Designing a nanobody against a BrnT family toxin

A tryptophan on a β-strand, with two glutamates nearby, is the most distinctive residue of this site on the target, a bacterial BrnT family toxin. The site also takes in a strand tyrosine, two helical aspartates and a loop that carries a histidine. The binder is a nanobody, which meets this surface with its three variable loops, CDR1, CDR2 and CDR3.

Target sequence: MELVFEWDPEKERENIEKHGVDFEAAERIFFDYCRMERYDDDSSEDEDRWQTMGEFDDVLFVVFTERGNAIRIISARIAEPFERRIYYGNSETHGWQRVNP

Starting nanobody sequence: QVQLQESGGGLVQPGGSLRLSCTASESLLGIVYVGWYRQISGKERELVARIRITKGTADYSDSVKGRFTITRDNTKNTVYLQMNSLKRGDTAVYYCNAVMRFRRGDLEIWGQGTQVTVSS

Predicted structure:
Amino acid sequence: MELVFEWDPEKERENIEKHGVDFEAAERIFFDYCRMERYDDDSSEDEDRWQTMGEFDDVLFVVFTERGNAIRIISARIAEPFERRIYYGNSETHGWQRVNP
Amino acid sequence: QVQLQESGGGLVQPGGSLRLSCTASESLLGIVYVGWYRQISGKERELVARIRITKGTADYSDSVKGRFTITRDNTKNTVYLQMNSLKRGDTAVYYCNAVMRFRRGDLEIWGQGTQVTVSS
């Protein structure tokens, strides 16, 4: 099944200003075989939000939600050093799970 | 992969107190709920108390409200159940349970259980 992506262009513009990352780059990490995901309990209210990390040039940290069959990208940034260590590590996930274990 | 280690069970007289501990093998931040269930002999496992890790809000069964308190210490990856004013009807095996949420569905993780016996 092909992945479908969507986002608010105004949110993307704000994200580029704040983080220097566009949502097309964020979209690319969803095809990283080594991608990992975690539930974003803090940001989840009426709908579930998810955190994901994957590599496209750098390791990116992306927040998204599901809307029907689409992945809606909410924010994206370069992973912090601690998060990058989790992405490259094996044993300590801090709630992170590989999409392809 | 997350494992739960329970401790603190034992024998206590009616009116007494015990504190159960549940320690996770990794950070609680990836866990949505940690809770305590109990299985009274001859009955199905029932919820006693649970806490939402990020928000700190707790739910209790009616049978324990006002007597039991669930708290968390994220620095120790541990959730506590303080059990006060224990009654003979509280005798059970108490199991720690953690809920992790994934897009494919929730994963429940269970501890091995710890016996609490309320008897004079």

All structures and binding effects described here are predicted by computation, and none has been measured. Residues are numbered sequentially along each chain, not by an antibody scheme. Each variant is built from and compared with the reference, meaning the best design so far.

In the starting design, Arg103 of CDR3 lies against the target's Trp50 and Phe64 and forms salt bridges with Glu37 and Glu66. In the same loop, Met100, Arg101 and Phe102 meet target Gly95, Tyr39 and Gln97, respectively. CDR2 engages target Asp41 through Arg52 and Thr54, while CDR1 places Glu26 and Ser27 at target His94 and Val32 at target Tyr39.

The first variant, G30D/R52G, gives a predicted loss. In the reference, Gly30 grazes target Arg38, His94 and Gly95, and Arg52 forms a salt bridge with target Asp41. The variant cannot be placed reliably on the target, so its contacts are unknown. Removing the charge pair is a plausible cause, as is adding a side chain where glycine may leave little room.

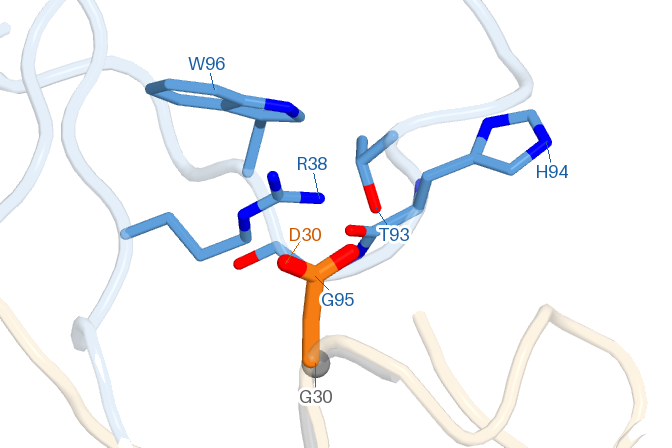
G30D, overlaid on the reference pose near target Arg38, His94 and Gly95, with the old residue in gray, the new one in orange and target residues in blue. Throughout, dashed lines are the polar contacts of just the one model drawn; the text goes by what most predictions agree on, which may be fewer bonds.

R52Q/T54Q is predicted to be deleterious. Both original residues address target Asp41, Arg52 by charge and Thr54 by a hydrogen bond, and Thr54 also rests against Asp42. No dependable binding geometry emerges for the variant. Glutamine can donate hydrogen bonds, but it lacks arginine's charge and is longer than threonine, so it may suit neither position. The starting design remains the reference.

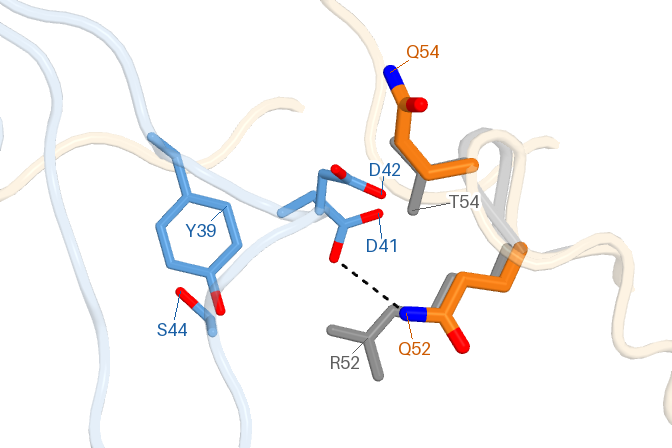
R52Q and T54Q beside target Tyr39, Asp41, Asp42 and Ser44.

With E26W/L29G/T54S/M100Q, the result is a predicted gain. Trp26 gives up the glutamate's hydrogen bond to the backbone of target His94 and lies against Thr93 and His94. Gln100 hydrogen bonds to the backbone of target Gly95, which methionine only touched. Gly29 makes light contact where leucine had no steady partner, and Ser54 preserves the contacts of threonine. The binder's unchanged Ser27 also gains hydrogen bonding to His94. A better fit to this target loop is the likely explanation, though no single substitution can be credited. All four enter the new reference.

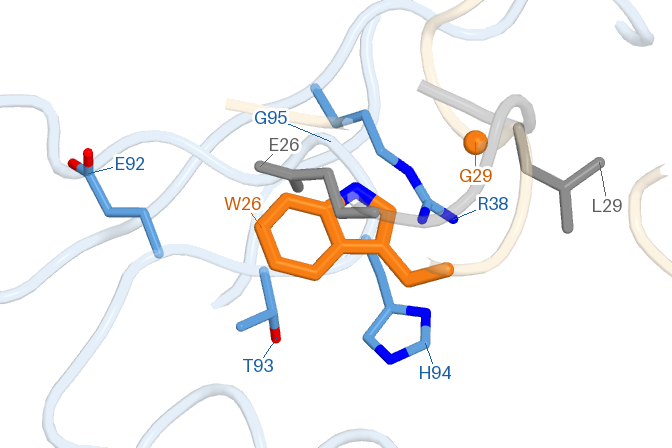
E26W and L29G with target Arg38 and the loop from Glu92 to Gly95.

S27H/F102Q brings a large predicted loss. Ser27 hydrogen bonds to target His94 through both backbone and side chain, whereas the bulkier His27 merely leans on it. Gln102 stays against target Gln97 and even adds a hydrogen bond. That bond apparently cannot make up for the lost serine bonds, the lost nonpolar surface of Phe102, or both.

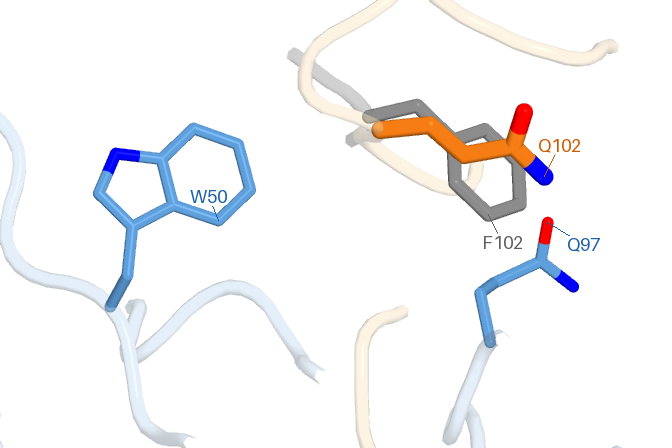
F102Q next to target Trp50 and Gln97.

R52H/R103L is predicted to be strongly deleterious. The two arginines supply the reference's salt bridges, Arg52 to target Asp41 and Arg103 to target Glu37 and Glu66. Histidine is shorter and mostly neutral, and leucine offers nothing to a carboxylate. The variant has no reliable placement, which is consistent with an acidic surface losing its positive partners.

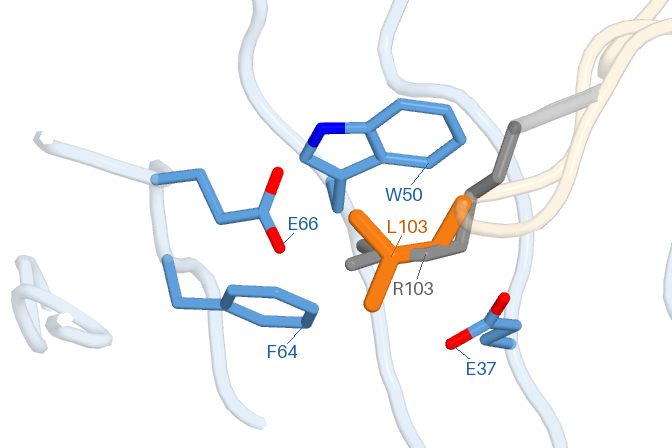
R103L among target Glu37, Trp50, Phe64 and Glu66.

For F102H/R103L, the predicted loss is large. Arg52 is retained this time, yet the complex is still poorly defined. Leucine might replace some of the contact between Arg103 and target Trp50, but it cannot pair with the glutamates. Histidine also puts a more polar ring at the position facing target Gln97, so the two substitutions may share the cost.

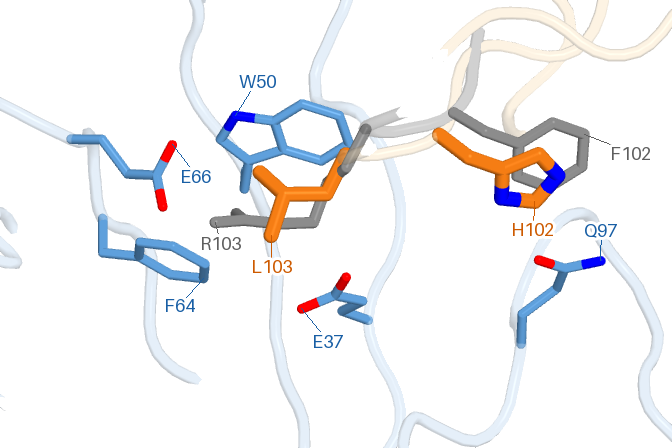
F102H and R103L with target Glu37, Trp50, Phe64, Glu66 and Gln97.

Combining R52S/R101Q/F102I/R103I leads to a large predicted loss. Three arginines disappear, including Arg101, which rests on target Tyr39 in the reference, and the new contacts cannot be assigned. Removing so much positive charge opposite an acidic site could account for the result, so little can be concluded about Ile102 itself.

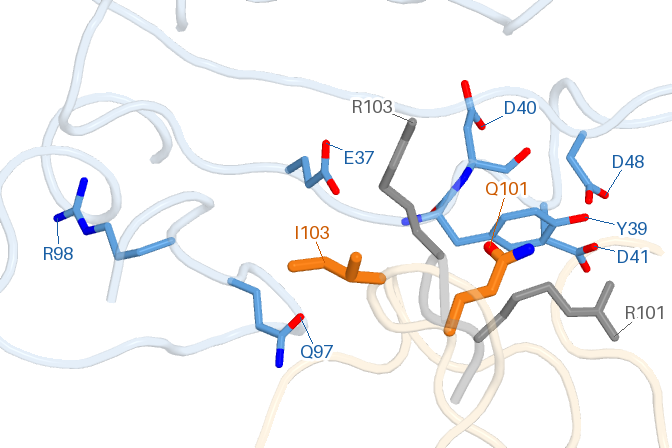
R101Q and R103I, overlaid on the reference pose, near target Glu37, Tyr39, Asp41, Asp48 and Gln97.

The pair I31L/V32G is predicted to be highly deleterious. In the reference, Ile31 only skims target Asp41, while Val32 sits against both Tyr39 and Asp41. The variant does not settle into a trustworthy pose. Glycine removes the valine's contact surface and may loosen CDR1, which seems a likelier cause than the conservative exchange beside it.

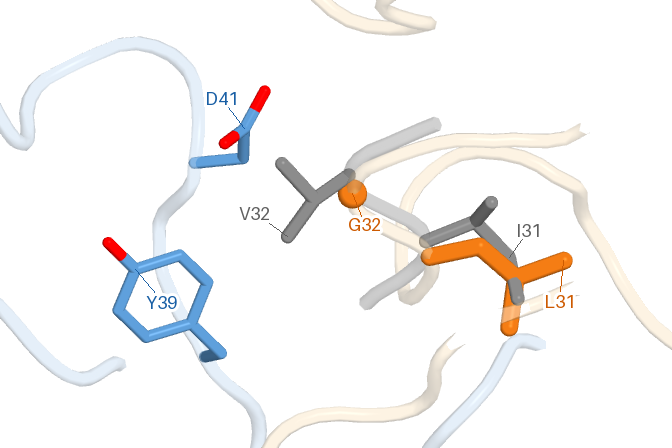
I31L and V32G opposite target Tyr39 and Asp41.

G29A/G30N/S54Y/F102D produces a large predicted loss. The binder's two glycines pass close to target Arg38, Ser54 hydrogen bonds to target Asp41, and Phe102 meets target Gln97. With no credible model of the new complex, the causes are conjectural. Larger residues may crowd positions 29, 30 and 54, and Asp102 brings negative charge toward an already acidic surface.

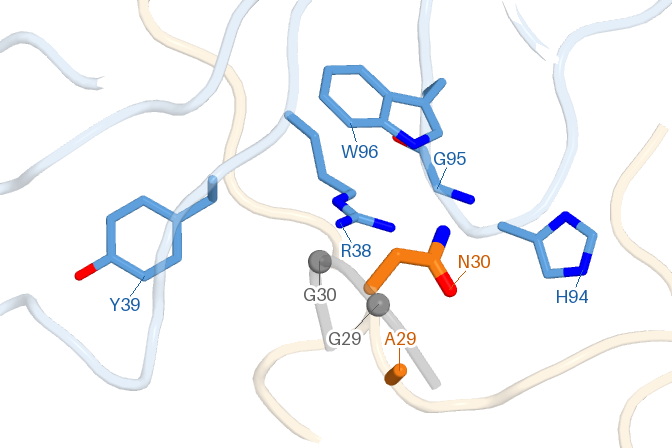
G29A and G30N near target Arg38, Tyr39, His94, Gly95 and Trp96.

V32I/E108D is predicted to be beneficial. Ile32 touches the same target residues as valine, Tyr39 and Asp41, keeping the β-branched shape while adding one carbon. Position 108 has no steady target contact with either side chain. Elsewhere, the binder's Arg101 acquires a salt bridge to target Asp48. Fuller packing or a small adjustment of CDR3 could underlie the gain, and both substitutions are carried forward in the reference.

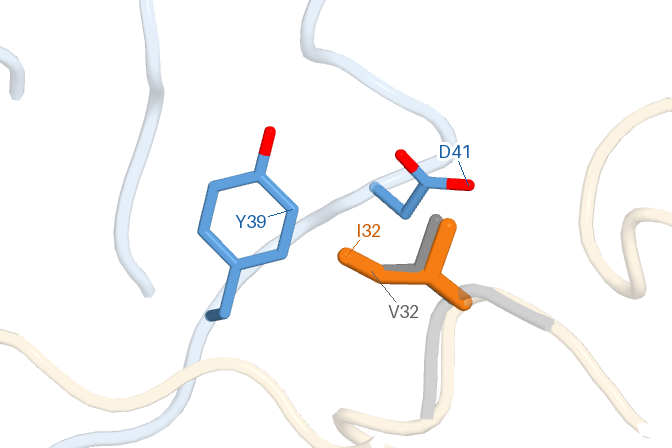
V32I against target Tyr39 and Asp41.

From G29K/G30K/R101N/R103Q comes a large predicted loss. The substitutions remove the arginines that pair with target Asp48, Glu37 and Glu66, and they put two lysines where glycines approached target Arg38. The variant's position on the target is uncertain. Its net charge is unchanged, which suggests that where positive charge sits matters more than its total.

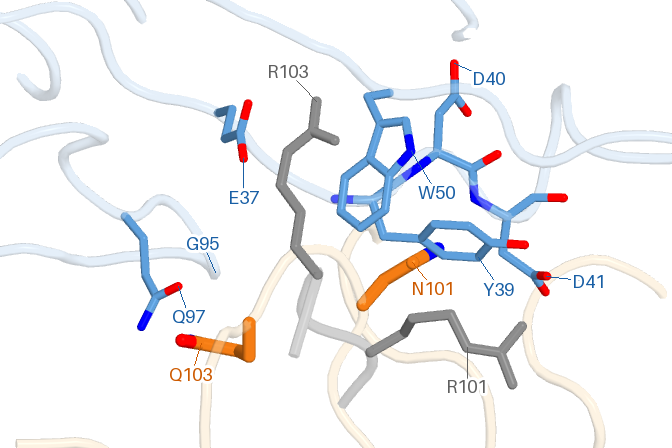
R101N and R103Q, overlaid on the reference pose, with target Glu37, Tyr39, Asp41, Trp50 and Gln97.

R101M/F102T is predicted to be strongly deleterious. Met101 keeps the contact with target Tyr39 but cannot form the salt bridge to Asp48. The small Thr102 only brushes target Trp50 and Gln97, whereas phenylalanine lay against Gln97. The binder's Ser27 also loses its hydrogen bonds to target His94, so changes in CDR3 appear able to unseat CDR1.

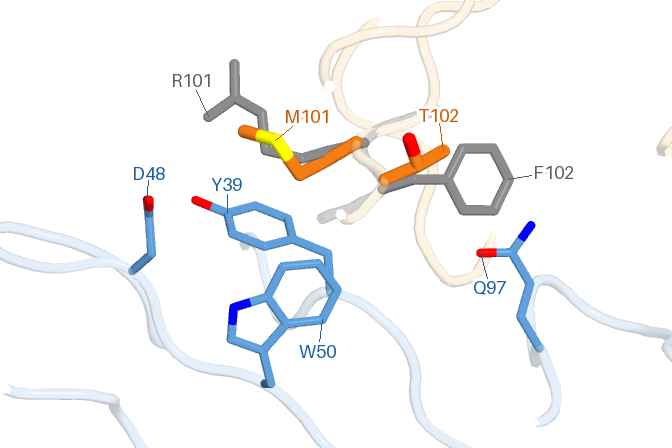
R101M and F102T with target Tyr39, Asp48, Trp50 and Gln97.

W26E/I32V, which restores two starting residues, gives a predicted loss. Glu26 touches target Thr93 and His94 and recovers its hydrogen bond to the His94 backbone, but the binder's Ser27 loses its own backbone bond to that residue. Val32 reaches target Tyr39 but not Asp41. Although Arg103 adds packing against target Glu66, the comparison favors keeping tryptophan and isoleucine, at least as a pair.

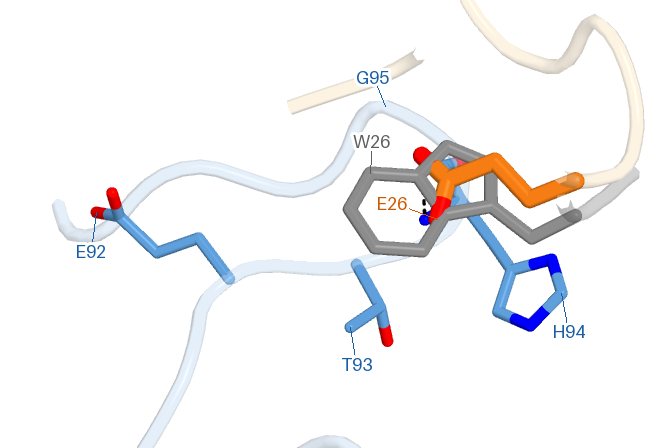
W26E beside target Glu92, Thr93, His94 and Gly95.

With S27N/I32L, a large loss is predicted. Asn27 touches target His94 without the serine's hydrogen bonds, much as histidine did earlier. Leu32 stays against target Asp41 but loses Tyr39. Leucine and isoleucine are the same size, so the position of the branch probably matters for that contact, though either substitution could dominate the outcome.

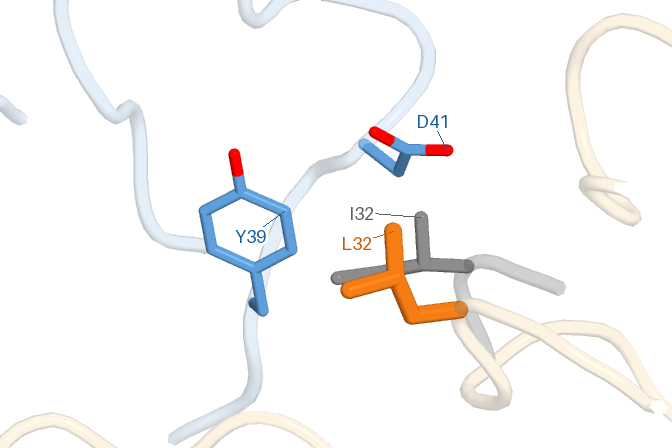
I32L facing target Tyr39 and Asp41.

S27N/R52N/R101F/F102K is predicted to be highly deleterious. It alters all three loops, replacing the serine bonded to target His94, the arginines paired with target Asp41 and Asp48, and the phenylalanine at target Gln97. No reliable arrangement of the complex results, and the individual effects cannot be separated.

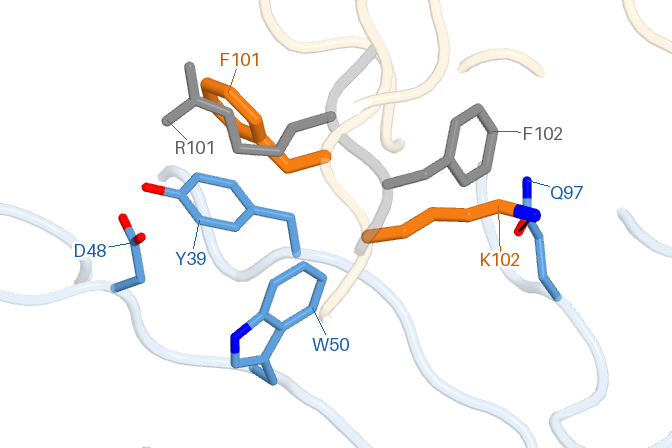
R101F and F102K near target Tyr39, Asp48, Trp50 and Gln97.

K55T/F102L yields a predicted gain and becomes the reference. Leu102 keeps the contact with target Gln97, showing that an aromatic ring is not needed for it. Thr55 has no steady contact, whereas lysine hydrogen bonded to the backbone of target Asp42, and the salt bridge from Arg101 to target Asp48 also disappears. These contacts do not explain the improvement.

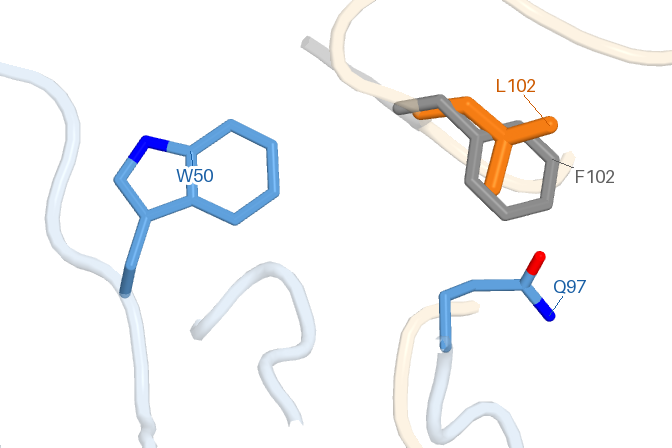
F102L beside target Trp50 and Gln97.

This last reference is the best design overall and differs from the start by E26W/L29G/V32I/T54S/K55T/M100Q/F102L/E108D. Its predicted gain over the starting nanobody is large, and its interface is modelled with moderate confidence.

Final nanobody sequence: QVQLQESGGGLVQPGGSLRLSCTASWSLGGIIYVGWYRQISGKERELVARIRISTGTADYSDSVKGRFTITRDNTKNTVYLQMNSLKRGDTAVYYCNAVQRLRRGDLDIWGQGTQVTVSS

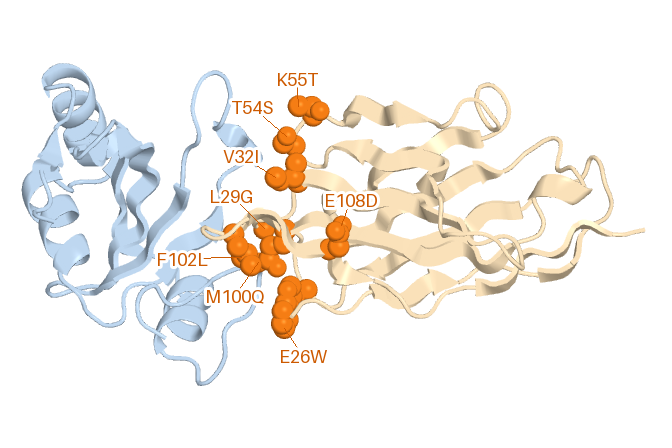
The final complex, with the target in pale blue, the binder in pale orange and side chains that differ from the start as orange spheres.

Against this target, the predictions favor well-placed positive charge: Arg103 against the target's Trp50, paired with Glu37 and Glu66, and Arg52 paired with Asp41. Every variant lacking either arginine gives a predicted loss, although each has other substitutions too. Along the target loop from Thr93 to Gly95, they favor a broad ring at binder position 26, a small hydrogen-bonding serine at 27 and a glutamine at 100 that reaches the backbone. Around target Tyr39 and Asp41, they favor β-branched Ile32, a small hydroxyl residue at 54 and Arg101, whose salt bridge appears dispensable. Position 102 is best served by a sizeable nonpolar side chain, leucine or phenylalanine. The changes to avoid, judged from the combinations tried, are neutral replacements for the interface arginines, larger residues at 27 or in place of Gly29 and Gly30, glycine or leucine at 32, and polar or charged residues at 102.